User: The target is a bacterial YgiT-type zinc finger domain-containing protein.

Target sequence: MESCHICGSDKFTEELVNETFEIEGKLILVEGIPAKVCSRCGEITFSSETAENIRLMLNSNQKSQRKIEIDVFAFSA

Starting nanobody, numbered sequentially along the chain: QVQLVESGGGSVQAGGSLRLSCAASGNINRIRVMGWFRQAPGKEREGVAALVTSDGSTYYADSVKGRFTVSLDNAKNTVYLQMNSLKPEDTALYYCAASLIRPINPSYIFAFYDYWGQGTQVTVSA

Predicted structure:
Amino acid sequence: MESCHICGSDKFTEELVNETFEIEGKLILVEGIPAKVCSRCGEITFSSETAENIRLMLNSNQKSQRKIEIDVFAFSA
Amino acid sequence: QVQLVESGGGSVQAGGSLRLSCAASGNINRIRVMGWFRQAPGKEREGVAALVTSDGSTYYADSVKGRFTVSLDNAKNTVYLQMNSLKPEDTALYYCAASLIRPINPSYIFAFYDYWGQGTQVTVSA
């Protein structure tokens, strides 16, 4: 059985995860990415097929499913 | 529309140093990450070092940390890999790669590369 290369645990779940990318100065959220997640430390691993699919999707002209607004604050003391 | 050309490979004795260069040309303003990868015979290609072009942040595989340094010369559009304290295990074909996609979580810094060079051979003798 494989072990987590971060913490050594042999306990994993298969989960859908959400990740954020930056492309051309814009933040892009990808939801529902298939991943293997270490149950102990939370380390997330994508298969090479999943990583390639993300790369192809983000480099395409596909329209996003929806847009969200994110408030931006400047730090002030 | 991005071309990457590596140079600087060669043969060296263990403990030696080499500096690899990767010249980028074409539509390079959209590049977000420059990376170095390597593939030894019979092994899968692995990430070695990466540099985020917007802020200069660098990331390294554990096997090379403290021995290799990635850097960028913006004026020449050239990324370098300085390899010190070389070991026979570092023998591989080294590739330069570029990504238009920056993962916000840096754990994925080696995952999403769009453009690849042809590779340059590094051989380290015992």

All structures and binding outcomes here are computed estimates, not measurements.

What happens with N105D, Y108N and D114N together in the binder's CDR3?

Expert: Asn105 grazes target Glu19 and Thr20. Tyr108 hydrogen-bonds to Glu19 and rests against Ile44 and Phe46, while Asp114 forms a salt bridge with Arg55 and a hydrogen bond with Asn59. The mutant ranks far worse, with no reliable pose. Losing both a ring and a charge pair may contribute, but the effects cannot be separated.

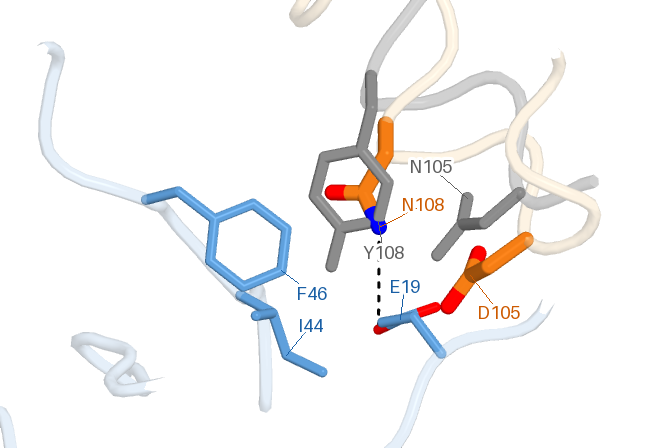
Y108N and N105D near target Glu19, Ile44 and Phe46, with old side chains gray, new ones orange and target residues blue. In every panel, a dashed line is a polar contact in that particular model; only those that persist from model to model count as bonds in the text.

User: What about Y113E?

Expert: Tyr113, in CDR3, only brushes target Arg55. The mutation is predicted to boost binding and joins the baseline. Position 113 gains a hydrogen bond to Arg55 involving backbone, and binder Arg102 gains a salt bridge with target Glu22, though binder Arg32 loosens against that residue. An acid may suit the nearby positive charge.

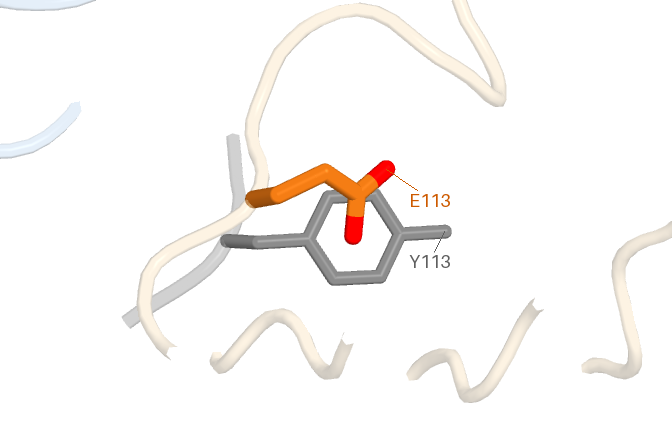
Y113E, with no target residue close enough to draw.

User: And S54D, S107T and F112Q together?

Expert: Ser54 in CDR2 and Ser107 in CDR3 skim target Glu22 and Glu43, respectively. Phe112 nestles among Phe21, Phe46, Ala51, Ile54 and Arg55. The modelled interface deteriorates sharply, and the binder has no dependable placement. A polar glutamine in that largely hydrophobic patch is a plausible cause, though it is not isolated.

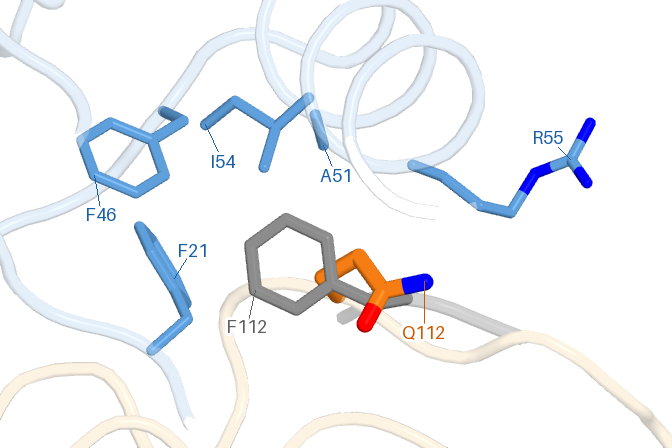
F112Q among target Phe21, Phe46, Ala51, Ile54 and Arg55.

User: What does D114E do?

Expert: Asp114 bonds with Arg55 and Asn59 on the target's helix. The ranking is essentially unchanged, so the baseline stays. Glu114 still touches Arg55 but loses the salt bridge and hydrogen bond, and binder Glu113 loses its bond too. The contacts don't explain why this costs so little.

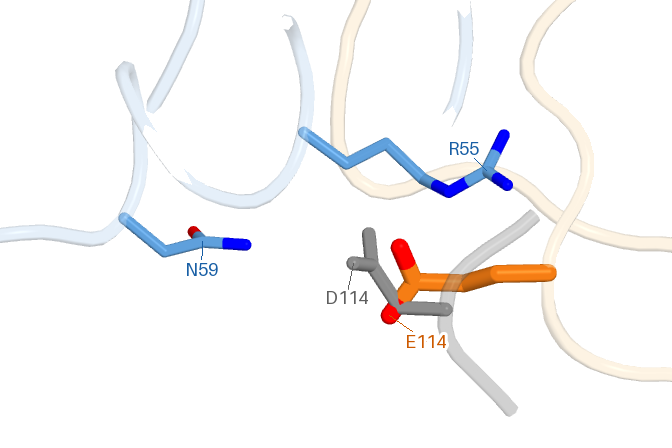
D114E beside target Arg55 and Asn59.

User: How does I101Y fare?

Expert: Ile101, in CDR3, sits against target Phe21, Arg55 and Leu58. The mutation is predicted to diminish binding greatly, and no trustworthy pose emerges. Tyrosine is probably too bulky for this space between the target's strand and helix.

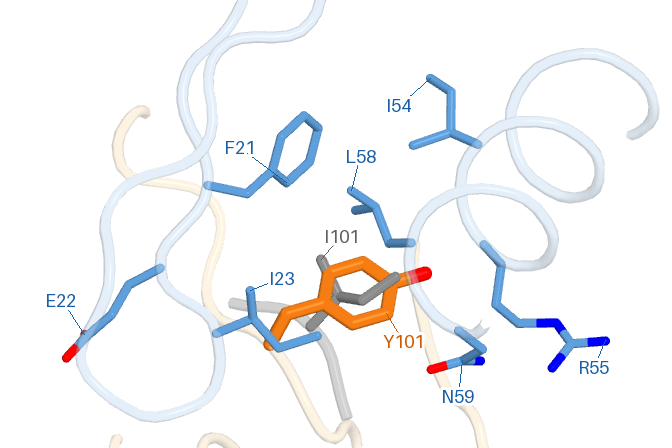
I101Y near target Phe21, Ile23, Arg55 and Leu58.

User: What about Y108F?

Expert: Tyr108 lies against target Glu19, Ile44 and Phe46, hydrogen-bonding to the first. Predicted binding holds level, and the baseline stays. Phenylalanine keeps all three neighbors without the hydrogen bond, suggesting that the hydroxyl is dispensable. Binder Glu113 also loses its bond to Arg55.

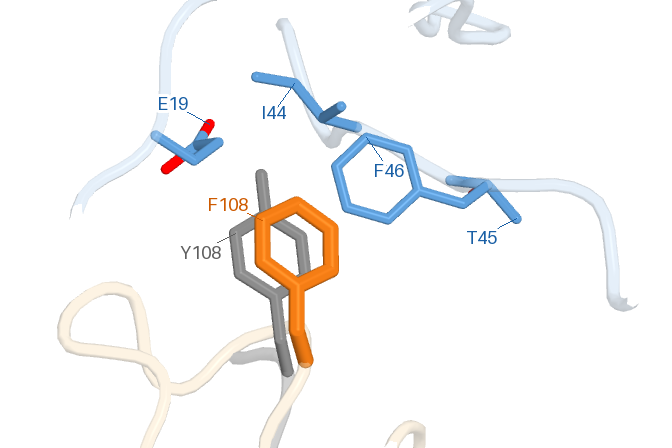
Y108F beside target Glu19, Ile44 and Phe46.

User: And F112L?

Expert: Phe112 covers the patch around target Phe21 and Ile54. The mutant ranks about the same and is not kept. Leucine retains Phe21, Ala51, Ile54 and Arg55, giving up only Phe46, so a sizeable hydrophobic group seems sufficient without being aromatic.

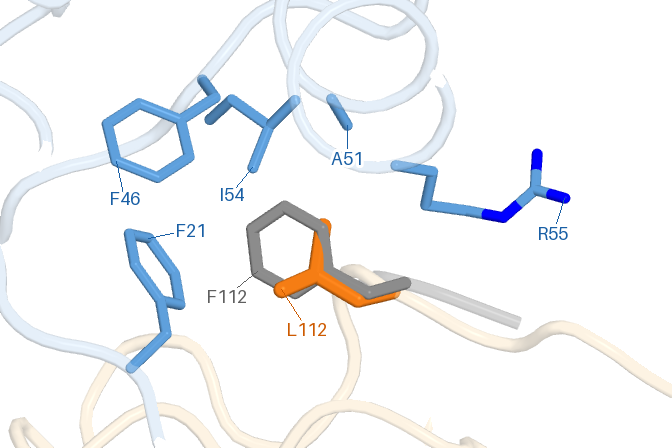
F112L among target Phe21, Phe46, Ala51, Ile54 and Arg55.

User: What if R32E, L100I and I104P are combined?

Expert: Arg32, in CDR1, pairs with target Glu22. In CDR3, Leu100 has only glancing contacts, while Ile104 touches Thr20, Phe21 and Leu27 and hydrogen-bonds backbone to backbone with Thr20. This mutant ranks far worse and yields no credible pose. Glu32 could repel Glu22, and proline lacks the backbone NH used in strand pairing, but neither is tested alone.

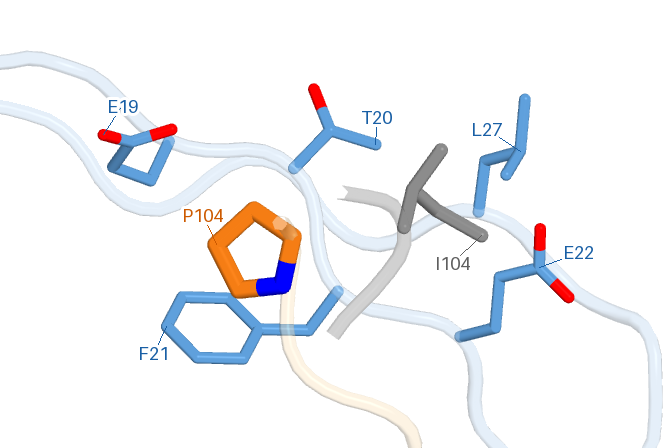
I104P near target Thr20, Phe21 and Leu27.

User: What does R102G do?

Expert: Arg102, in CDR3, holds target Glu22 through a backbone hydrogen bond, side-chain contact and a salt bridge. Predicted binding is greatly diminished. Glycine keeps only the backbone bond, and new contacts from binder Arg30 to Glu24 and Ile101 to Ile23 do not compensate. The lost side chain and a floppier loop probably both matter.

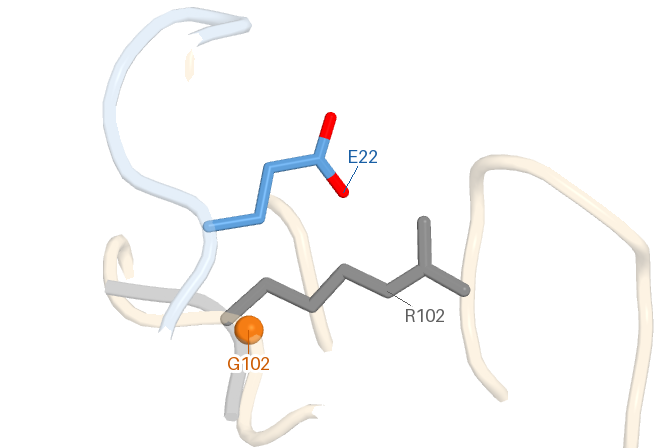
R102G beside target Glu22.

User: How about N105S?

Expert: Asn105 lightly touches target Glu19 and Thr20. The modelled interface deteriorates. Serine only grazes Glu19, and binder Phe112 and Glu113 both lose contacts with Arg55, hinting that asparagine helps shape the loop.

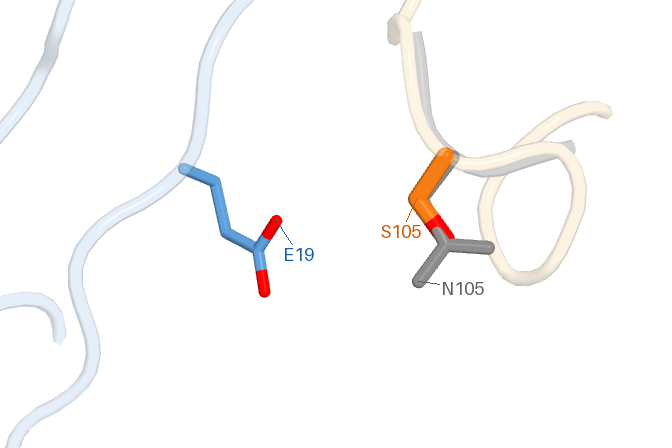
N105S beside target Glu19.

User: And N105D alone?

Expert: Starting from the same light contact with target Glu19 and Thr20, this mutant also ranks worse. Aspartate puts a negative charge close to Glu19, so repulsion probably contributes, alongside any structural role lost with asparagine.

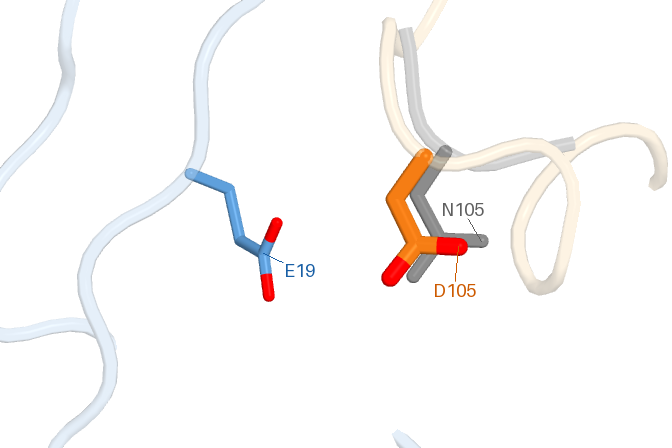
N105D beside target Glu19.

User: What happens with A111L?

Expert: Ala111, in CDR3, just reaches target Ala51. The modelled interface improves, and this becomes the baseline. Leucine brushes Phe46 as well, and binder Ile101 gains contact with Ile23. However, Arg102's salt bridge, Phe112's contact with Phe46 and Glu113's hydrogen bond disappear. Extra hydrophobic coverage may help, though the contacts give no clear explanation.

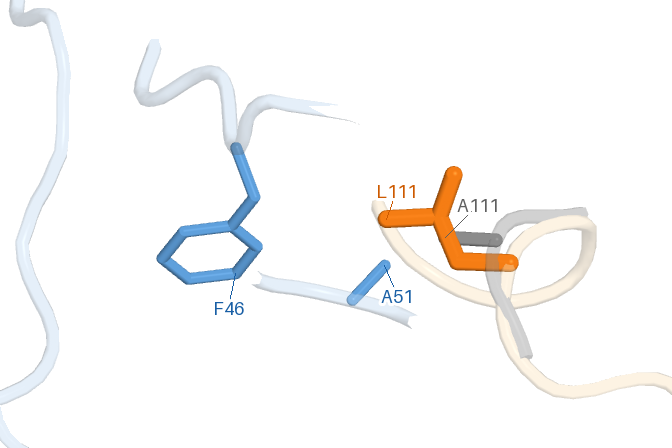
A111L near target Phe46 and Ala51.

User: What about R32Y?

Expert: Arg32 lies against target Glu22 and Glu24, forming a salt bridge with Glu22. The mutation is predicted to diminish binding. Tyrosine hydrogen-bonds to Glu22 and touches Ile23, but the charge pair is gone, and binder Arg102 loosens against Glu22. This acidic edge appears to prefer a positive partner.

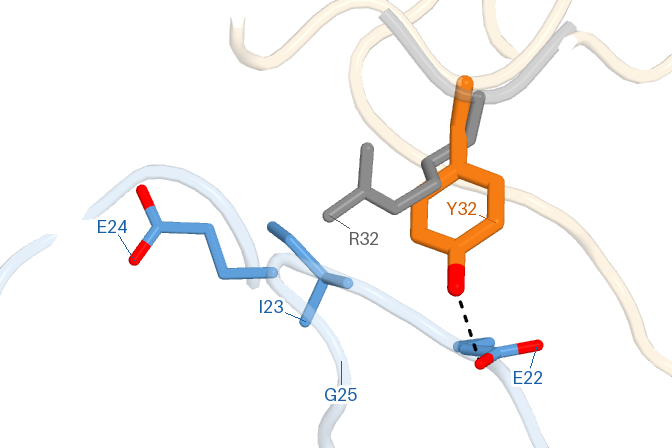
R32Y near target Glu22, Ile23 and Glu24.

User: And M34L?

Expert: Met34, in CDR1, has no consistent contact with the target. The ranking hardly moves, and the baseline stays. Leucine makes no steady contact either, as expected of a conservative swap away from the interface.

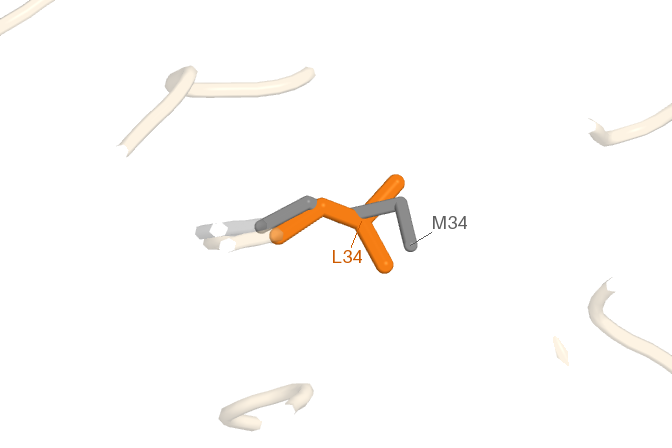
M34L, with no target residue near enough to show.

User: How do R30N, I101M and Y108A fare together?

Expert: Arg30, in CDR1, forms a salt bridge with target Glu24. Ile101 touches Phe21, Ile23, Arg55 and Leu58, and Tyr108 meets Glu19 and Phe46. The modelled interface deteriorates badly. Methionine keeps all of isoleucine's neighbors, but Asn30 scarcely reaches Glu24 and Ala108 retains only Phe46. Those losses may outweigh a new bond from binder Asn105 to Glu19, though no single mutation can be blamed.

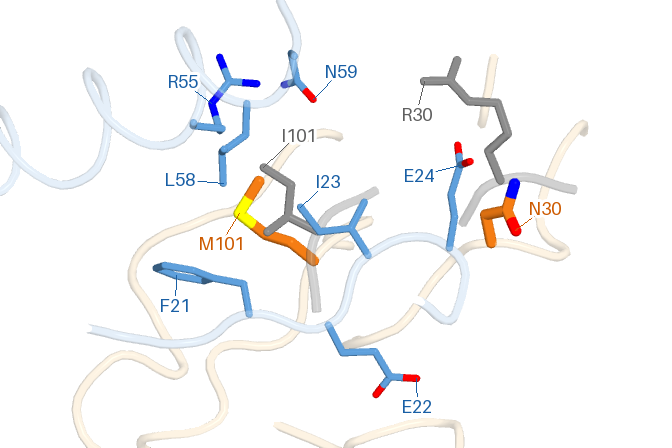
I101M and R30N near target Phe21, Ile23, Glu24, Arg55 and Leu58.

User: What does D114E do on the current baseline?

Expert: Asp114 still bonds with target Arg55 and Asn59. This time the mutant ranks worse. Glutamate keeps the Asn59 hydrogen bond but loses Arg55, while binder Arg102 regains its salt bridge and Arg32 slips from Glu24. The longer acid seems poorly placed to pair with Arg55 in either background, at a cost that depends on context.

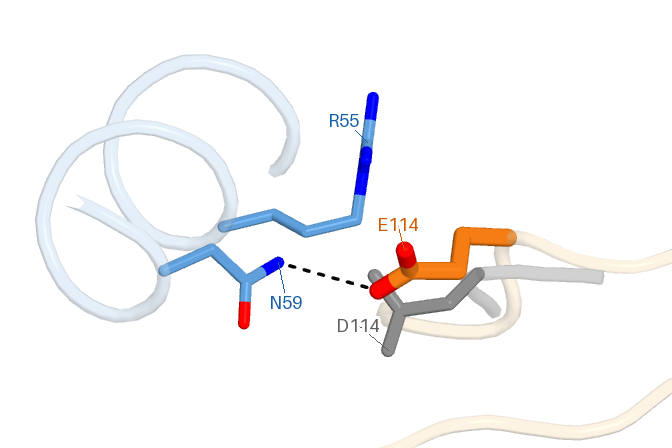
D114E next to target Arg55 and Asn59.

User: What about Y108F, F112A and D114E together?

Expert: Tyr108 meets target Glu19 and Phe46, Phe112 covers Phe21, Ala51, Ile54 and Arg55, and Asp114 bonds with Arg55 and Asn59. The combination is predicted to diminish binding severely. Phe108 keeps its neighbors without the hydrogen bond, Ala112 touches only Arg55, and Glu114 holds only Asn59. Since the other two mutations were less damaging alone, emptying the hydrophobic patch at 112 is the likeliest main cause, though unproven.

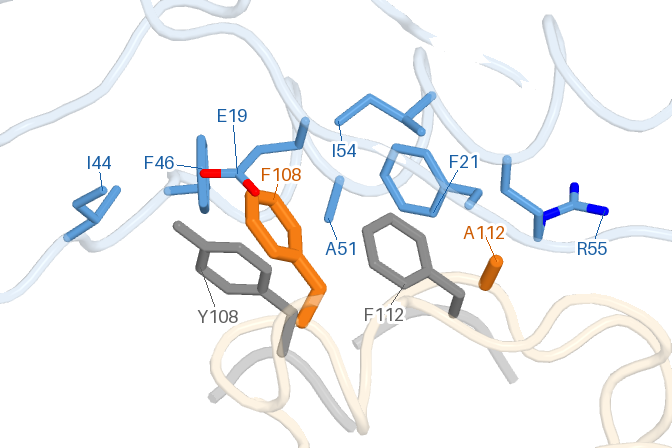
Y108F and F112A near target Glu19, Phe21, Phe46, Ile54 and Arg55.

User: And L111F?

Expert: Leu111 skims target Phe46 and Ala51. The mutant ranks worse, even though the new ring and binder Phe112 both settle against Phe46. The contacts don't account for this, but the ring may be awkwardly large.

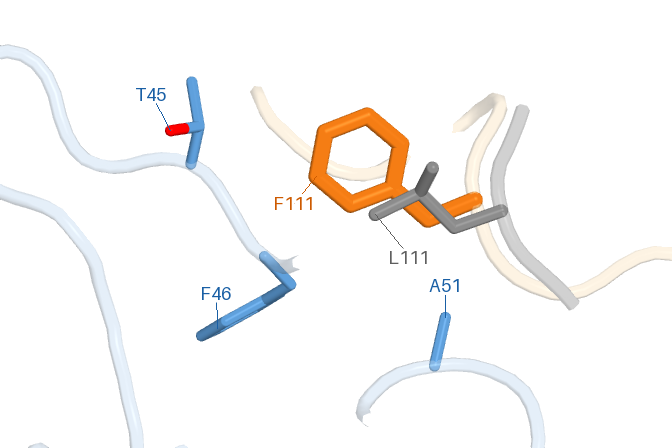
L111F near target Phe46 and Ala51.

User: What happens with M34L, Y108L and E113Y?

Expert: Met34 has no steady target contact, Tyr108 touches Glu19 and Phe46, and Glu113 now only brushes Arg55. Together the mutations are predicted to boost binding, and all are kept. Leu108 retains both neighbors without the hydrogen bond, the restored Tyr113 grazes Arg55, and binder Leu111 now sits firmly against Phe46 and Ala51. The two leucines may fit better together, but no mutation can take sole credit.

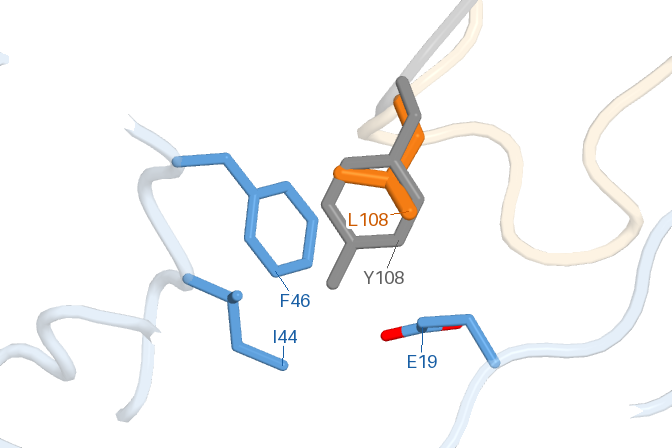
Y108L near target Glu19, Ile44 and Phe46.

User: Which design is best overall, and what does this target want?

Expert: That last mutant is best, ranking far better than the start with a confidently modelled interface. It carries M34L, Y108L and A111L, with position 113 back to tyrosine.

Final sequence: QVQLVESGGGSVQAGGSLRLSCAASGNINRIRVLGWFRQAPGKEREGVAALVTSDGSTYYADSVKGRFTVSLDNAKNTVYLQMNSLKPEDTALYYCAASLIRPINPSLIFLFYDYWGQGTQVTVSA

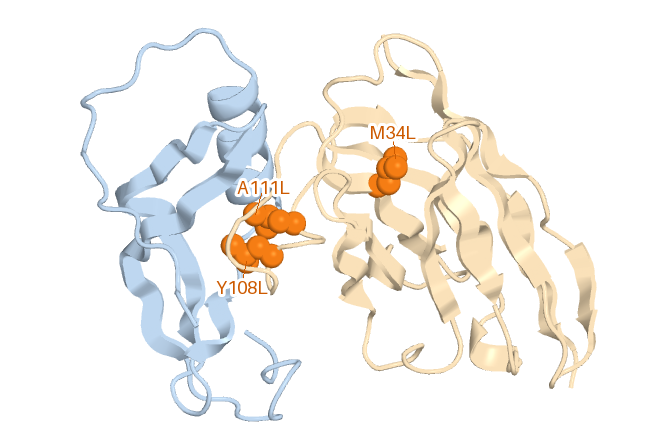
The final complex, with the target pale blue, the binder pale orange and side chains that differ from the start as orange spheres.

The predictions favor a CDR3 that pairs its backbone with target Thr20 and Glu22 through Ile104 and Arg102, with Pro103 against Phe21. They favor hydrophobic side chains of suitable size between strand and helix: isoleucine at 101, phenylalanine or leucine at 112, and leucines at 108 and 111 beside target Phe46.

Around that core, they favor binder Arg30, Arg32 and Arg102 facing target Glu22 and Glu24, neutral Asn105 beside Glu19, and the short Asp114 against Arg55 and Asn59. Positions 34 and 113 appear more flexible.

The predictions argue against aromatic rings at 101 or 111, replacing Arg32 or Arg102, serine or aspartate at 105, and lengthening Asp114. Very small or polar replacements at 108 and 112 and proline at 104 also look unfavorable, although that evidence comes only from combined mutations.